Student: The target is an ABM domain-containing protein from Clostridia: MITILAFMKALPGKENELAEVCALLANEVKVNEKGNFMYKVHVAAADPSEFILVEKYEDEQALEIHRNTAYLKEAKVKFQTLLAVPLQLKFLNELE

The starting nanobody, numbered sequentially along its chain, is: QVQLVESGGGLVQPGGSLRLSCAASGFTFSSYAMGWFRQDPGKEREFVAALDDFIDSTAYADSVKGRFTISRDNAKNTLYLQMNNPKPEDTAVYYCARYLVFGDDPEQPTGTYWGQGTQVTVSS

Here is the predicted structure of the unmutated complex.
Amino acid sequence: MITILAFMKALPGKENELAEVCALLANEVKVNEKGNFMYKVHVAAADPSEFILVEKYEDEQALEIHRNTAYLKEAKVKFQTLLAVPLQLKFLNELE
Amino acid sequence: QVQLVESGGGLVQPGGSLRLSCAASGFTFSSYAMGWFRQDPGKEREFVAALDDFIDSTAYADSVKGRFTISRDNAKNTLYLQMNNPKPEDTAVYYCARYLVFGDDPEQPTGTYWGQGTQVTVSS
């Protein structure tokens, strides 16, 4: 089980567009990626520009499949005009 | 089977240059972050540089910043380390590394595969 947090900061005025891109991406992951167990986008309660995506994958191969999808590559292109800072990832070890 | 094969090491003079290569096979090269580490005998491996195209991130150890450049050629499945202005303290075995996740700590990679290493010796 691989757990990843993806941290995104929307440019001012781009919050709704970023949310829409993330929602469409999450739907593609849900429909196409059997090795993905979670792909949920969250907005910080106190800051509408701060987004956190929670991702869970069965294994390394499932993550590799995700990273090679056309819809993720398309979303990444859109992120270039929507994000204030480069995407940051954090790998998590789940506690028992 | 993941394989990482380093080459291009050898003896170099201070102020010269050397380019290390790491040939990768057994995985989709473009999907992973890659890095270089180095190790002196009797010491722990030390981070040198890392690159993750997915998040547009490149990191360098302070000791090599401005002198070394990490790059990759995804068409050739090859990672490079261009070593300019090497110093005697850069003498070490250099290891290619594949990261599972680059994260916010490139010096402590998760899910790492290592090559066998290539010796770089900078004469004093």

All structures and binding effects here come from computation rather than experiment.

What do L100E and Y113A do to the binder?

Tutor: Their predicted effect is negative, and the mutant has no reliable pose. In CDR3, L100 lay against target I2, E60, L63 and F91, while Y113 only grazed E60. A glutamate probably suits that largely nonpolar, partly acidic patch poorly, though either mutation could be responsible.

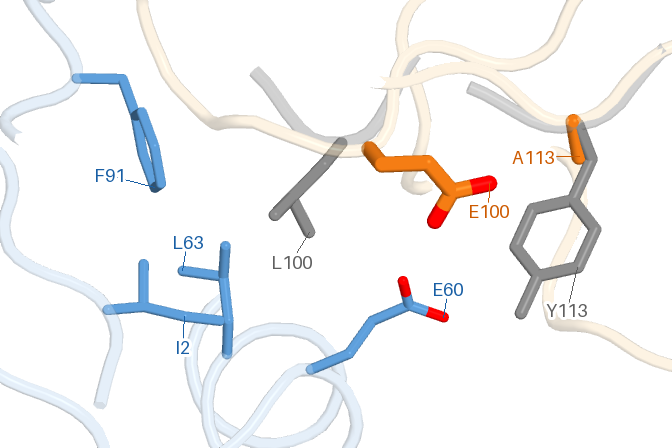
L100E and Y113A are overlaid on the earlier pose near target I2, E60, L63 and F91, with old side chains gray, new ones orange and target residues blue. These views use one predicted model apiece and draw its polar contacts as dashes; the text goes by what most predictions agree on, which may be fewer bonds.

Student: What about I55V with V101L?

Tutor: That mutant ranks worse, and its placement is uncertain. I55 in CDR2 rested on target L87 and L89, and V101 in CDR3 on target F91. Both mutations keep the hydrophobic character, so size or shape may matter.

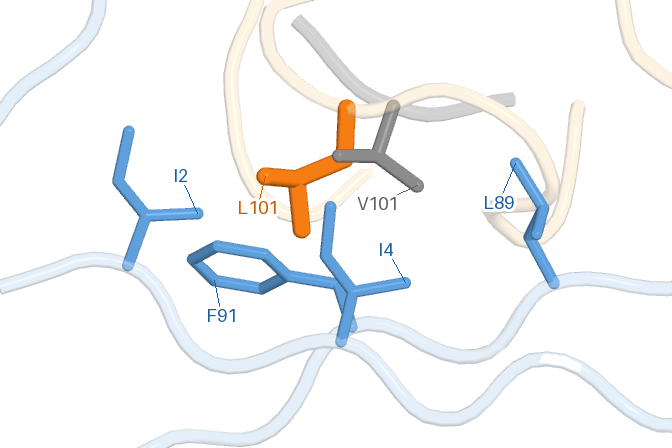
V101L is overlaid on the earlier pose near target I2, I4, L89 and F91.

Student: And T28S in CDR1?

Tutor: It is predicted to destabilize the complex. T28 packed against E64 on a target helix and hydrogen-bonded to it through both backbone and side chain. Serine keeps the hydroxyl but lacks the methyl; with no dependable pose, the cause is unclear.

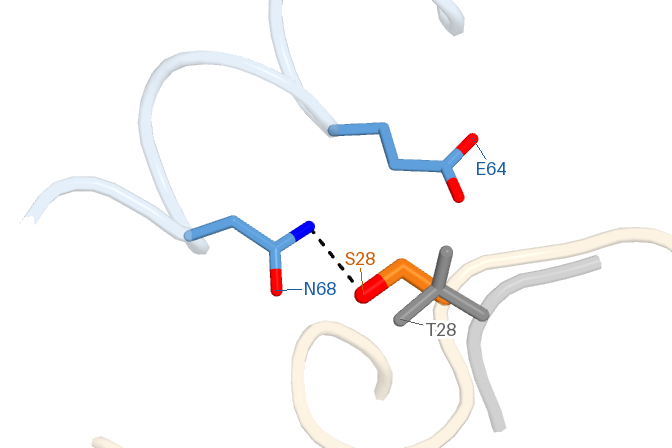
T28S is shown with target E64 and N68.

Student: How does S31A fare?

Tutor: It ranks about the same. S31 in CDR1 hydrogen-bonded to target R67 and N68, whereas alanine leans on target E64. Binder T28 loses its backbone bond to E64, but binder D52 gains a salt bridge to R67, so the changes may cancel. We keep serine.

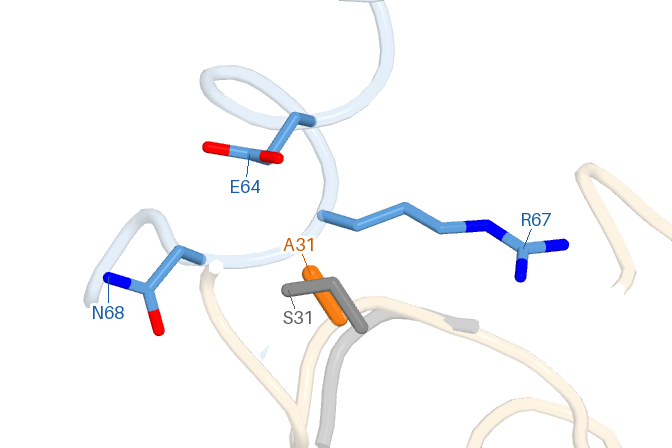
S31A is shown with target E64, R67 and N68.

Student: What does P106I do?

Tutor: The predicted effect is neutral. Neither side chain at this CDR3 position makes lasting contact with the target, and proline stays.

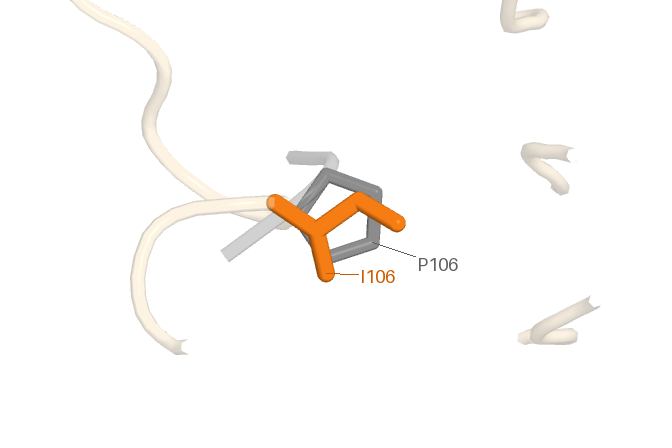
P106I is shown with no target residue close enough to draw.

Student: And V101L by itself?

Tutor: It ranks lower, with no convincing pose, so it can hurt without I55V. Valine sat against target F91; leucine reaches farther and branches differently, which may fit this loop less well.

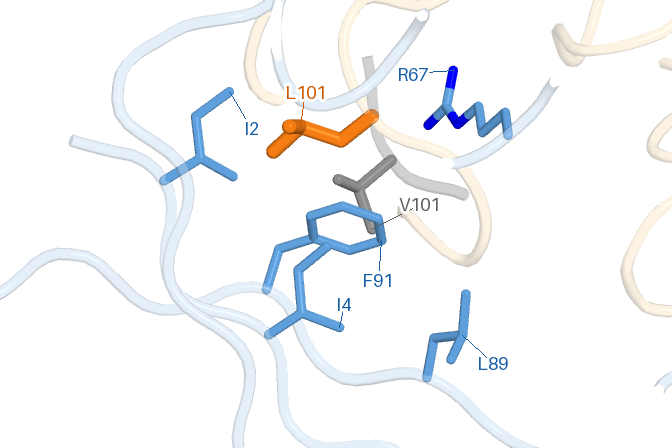
V101L is shown with target I2, I4, R67, L89 and F91.

Student: What happens with Y32F and G103W?

Tutor: They are predicted to diminish binding, and the pose becomes doubtful. Y32 in CDR1 hydrogen-bonded to target E60 and packed against E60 and E64; phenylalanine lacks its hydroxyl. Tryptophan adds great bulk in CDR3 where G103 just brushed target L89. Either could hurt, and the starting sequence remains the working design.

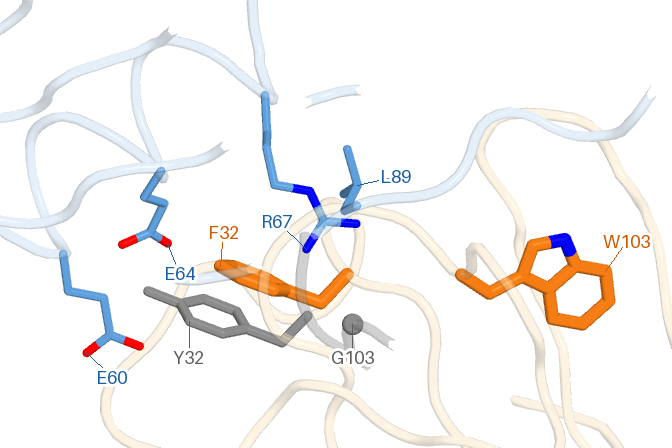
Y32F and G103W are shown with target E60, E64, R67 and L89.

Student: What about T28S together with F102D?

Tutor: This mutant ranks far higher and becomes the working design. F102 in CDR3 had no stable contact. Aspartate forms a salt bridge with target K90, packs against K90 and F91, and hydrogen-bonds to the F91 backbone. Next door, binder G103 gains a backbone bond to the backbone of target L89, on the same strand.

S28 keeps the backbone bond and packing with target E64, while its side-chain bond moves to target N68. Some packing is lost, between binder I55 and target L87 and L89, and between binder L100 and target I2. Since T28S alone ranked worse, F102D appears to drive the gain, probably by anchoring CDR3 to the strand.

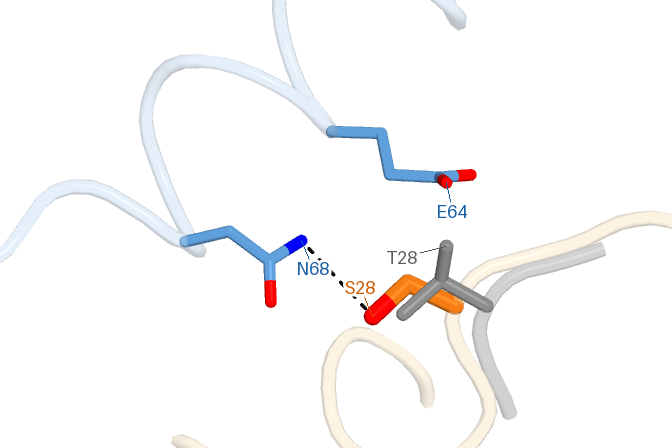
T28S is shown with target E64 and N68.

Student: How does T110V compare with that?

Tutor: It is predicted to stabilize the complex, and we carry it forward. Both residues at this CDR3 position pack against target F91. Valine replaces the hydroxyl with a methyl, plausibly a better partner for an aromatic ring.

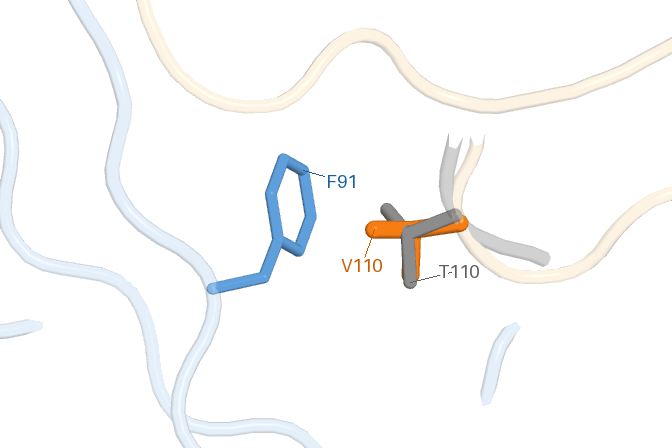
T110V is shown with target F91.

Student: And R98Y with D104S?

Tutor: The predicted effect is strongly negative, with no trustworthy pose. In CDR3, R98 formed a salt bridge with target E60, and D104 hydrogen-bonded to and packed against target Q88. Tyrosine cannot replace arginine's charge, a likely cost, but D104S may contribute too.

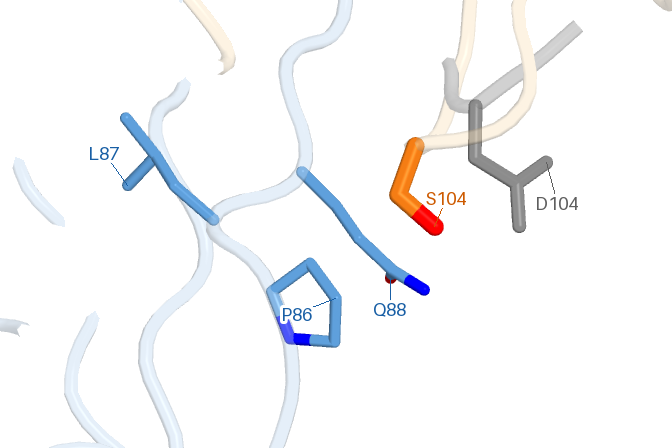
D104S is shown with target P86, L87 and Q88.

Student: What do S31H and D102M do?

Tutor: The mutant ranks far lower and cannot be placed with confidence. Methionine cannot make D102's salt bridge to target K90 or its hydrogen bond to the target F91 backbone. Histidine may also crowd the spot where S31 bonded to target R67 and N68.

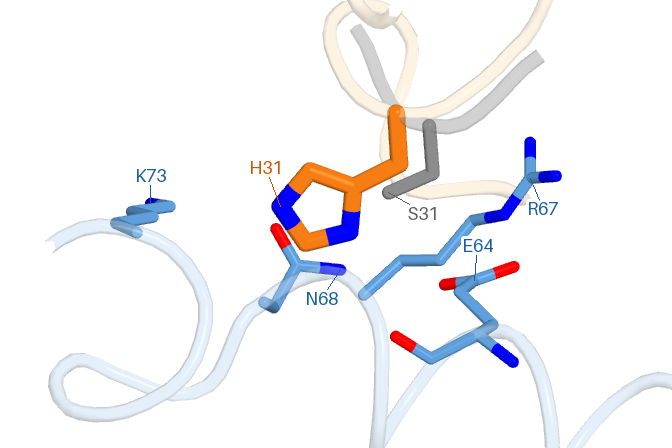
S31H is overlaid on the earlier pose near target E64, R67, N68 and K73.

Student: What about I55V with L100D?

Tutor: They are predicted to destabilize the complex greatly, leaving the pose unresolved. By now I55 only skimmed target P86 and L87, whereas L100 packed against target L63 and F91. I suspect the charge on that hydrophobic patch, as with L100E, although neither acid appears alone.

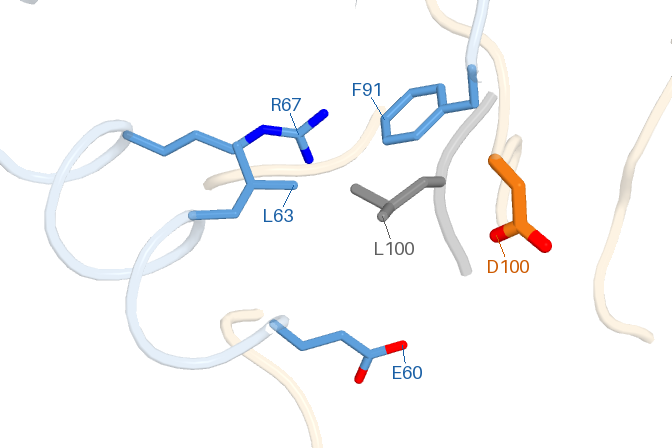
L100D is shown with target E60, L63, R67 and F91.

Student: And D104P with Q108R, both in CDR3?

Tutor: The pair is predicted to boost binding and joins the working design. Proline keeps the packing on target Q88 but gives up the hydrogen bond. Q108 had no persistent contact, and arginine sits near the like charge of target K90. Binder D102 also stops packing on target F91. These contacts don't explain the gain; proline may stiffen the loop favorably.

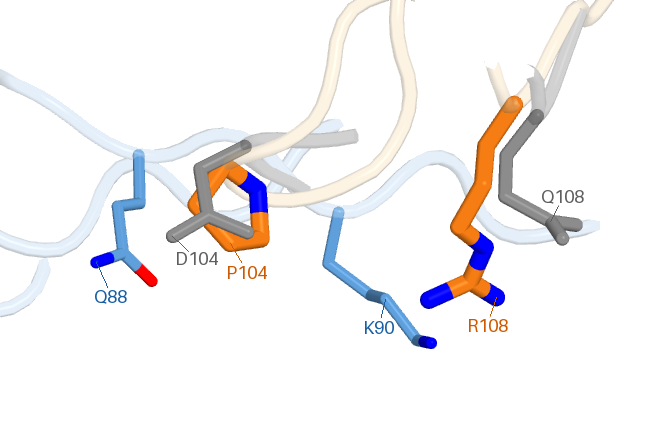
D104P and Q108R are shown with target Q88 and K90.

Student: How do Y99W and V101I fare?

Tutor: They rank much worse. CDR3 position 99 makes no regular target contact either way. V101 lightly touched target L89 and F91, while isoleucine packs against target I2, E60 and F91, and binder I55 regains target L87. However, binder Y32, L100 and D102 lose packing on target E60, F91 and K90, respectively. Added bulk may displace more useful contacts.

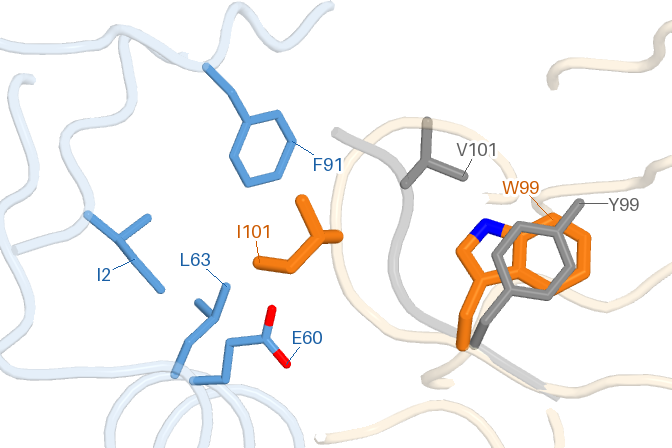
V101I and Y99W are shown near target I2, E60, L63 and F91, with the old binder overlaid on the new pose.

Student: What does P109M do?

Tutor: Its predicted effect is positive, so it enters the working design. Neither residue at this CDR3 position holds a contact with the target, though binder S31 gains packing on target R67. The benefit may be indirect, through loop shape.

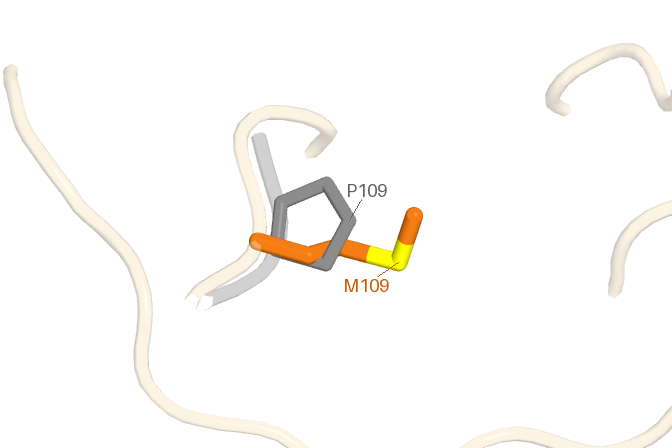
P109M is shown with no target residue close enough to draw.

Student: What about S28H with V101L?

Tutor: This mutant ranks lower. Histidine keeps serine's contacts with target E64 and N68 and adds packing on N68. Leucine, like valine, only grazes target L89 and F91. The contacts offer no clear cause, though V101L also hurt on its own earlier.

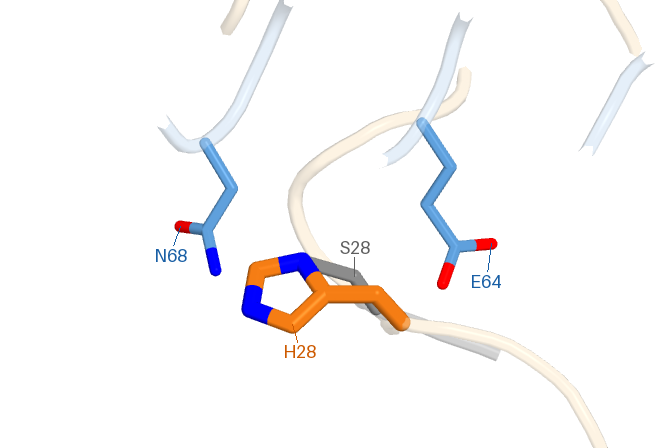
S28H is shown with target E64 and N68.

Student: And Y32F with F54L?

Tutor: They are predicted to diminish binding. F32 still packs against target E60 and E64 but loses the hydrogen bonds to them. F54 in CDR2 spanned target R67, L72, K76, L87 and L89, whereas leucine retains only L87. The backbone bond to K76 shifts from binder position 54 to D53, and binder S31 loses its packing on R67. Both mutations remove contacts, so both may contribute.

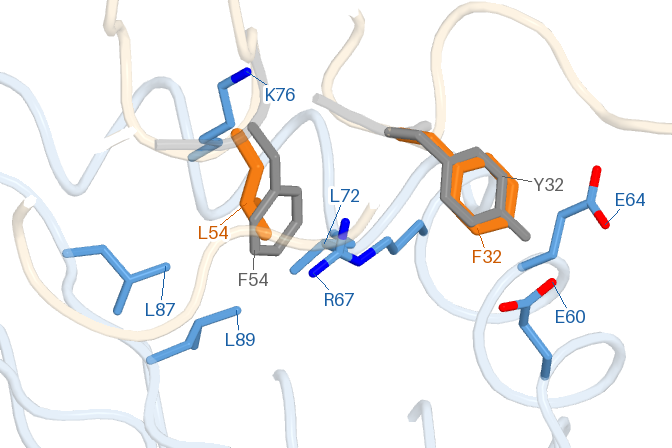
F54L and Y32F are shown with target E60, E64, R67, L72, K76, L87 and L89.

Student: What happens with G103N and G111L?

Tutor: The predicted effect is sharply negative. Asparagine hydrogen-bonds to the backbone of target L87 and L89 and packs on Q88, but glycine's backbone-to-backbone bond with L89 disappears. So do binder D102's salt bridge to target K90 and binder P104's packing on Q88. G111 in CDR3 brushed target E60, and leucine adds only a faint touch on target I2. Replacing either glycine may distort the loop.

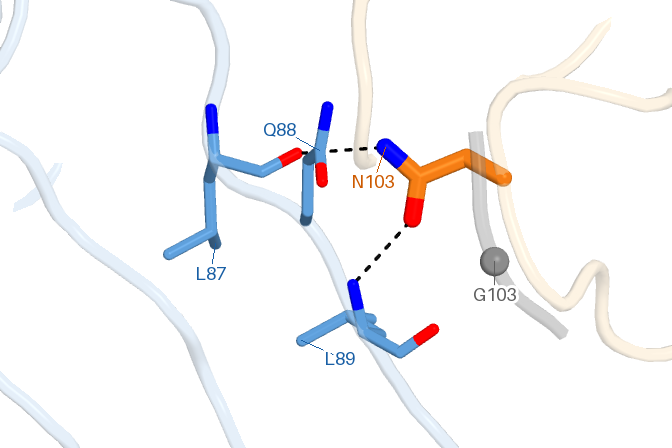
G103N is shown with target L87, Q88 and L89.

Student: And F27D in CDR1?

Tutor: It ranks far worse. F27 made only glancing contact with target E64, and aspartate makes none that lasts. Yet binder S28 loses its backbone bond to E64, and binder Y32 loses its hydrogen bond and packing with target E60. The ring probably supports CDR1's shape, and an acid may be unwelcome near those glutamates.

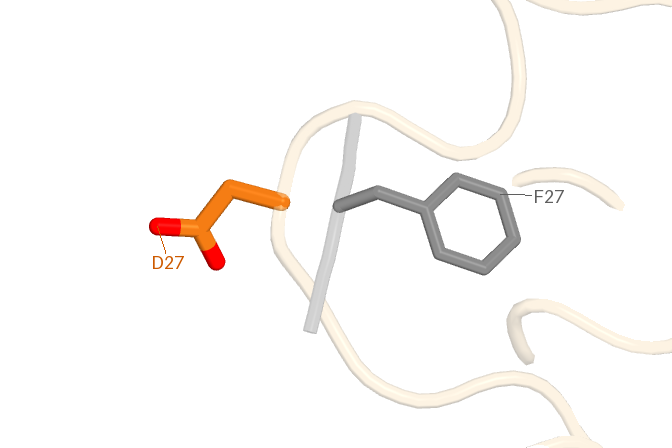
F27D is shown with the old binder overlaid on the new pose and no target residue close enough to draw.

Student: Which design comes out best overall?

Tutor: The one carrying T28S, F102D, D104P, Q108R, P109M and T110V. It ranks far higher than the start and has a confidently predicted interface: QVQLVESGGGLVQPGGSLRLSCAASGFSFSSYAMGWFRQDPGKEREFVAALDDFIDSTAYADSVKGRFTISRDNAKNTLYLQMNNPKPEDTAVYYCARYLVDGPDPERMVGTYWGQGTQVTVSS

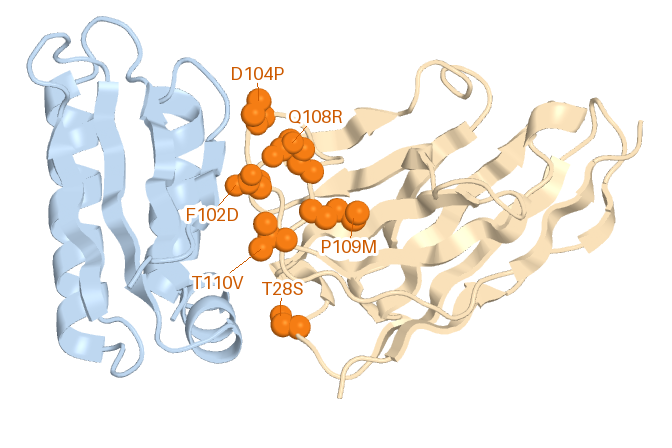
The final complex shows the target in pale blue, the binder in pale orange and side chains that differ from the start as orange spheres.

Student: What does this target want from a binder?

Tutor: Along the target's strand, the predictions favor an aspartate at binder position 102 to meet K90 and the F91 backbone, followed by a glycine whose backbone bonds to L89. They favor nonpolar L100 and V110 against target F91, and a broad aromatic at binder position 54 bridging target R67, L72, K76, L87 and L89.

On the target's helical face, they favor polar partners: binder R98 for E60, the Y32 hydroxyl for E60 and E64, and small residues at 28 and 31 near E64 and N68. Binder F27 and M109 appear to help indirectly.

They disfavor an acid at binder position 27 and leucine at 101. With less certainty, because those mutations came in pairs, they also argue against acids at 100, replacing G103, shrinking F54, and removing the charges at 98 and 102.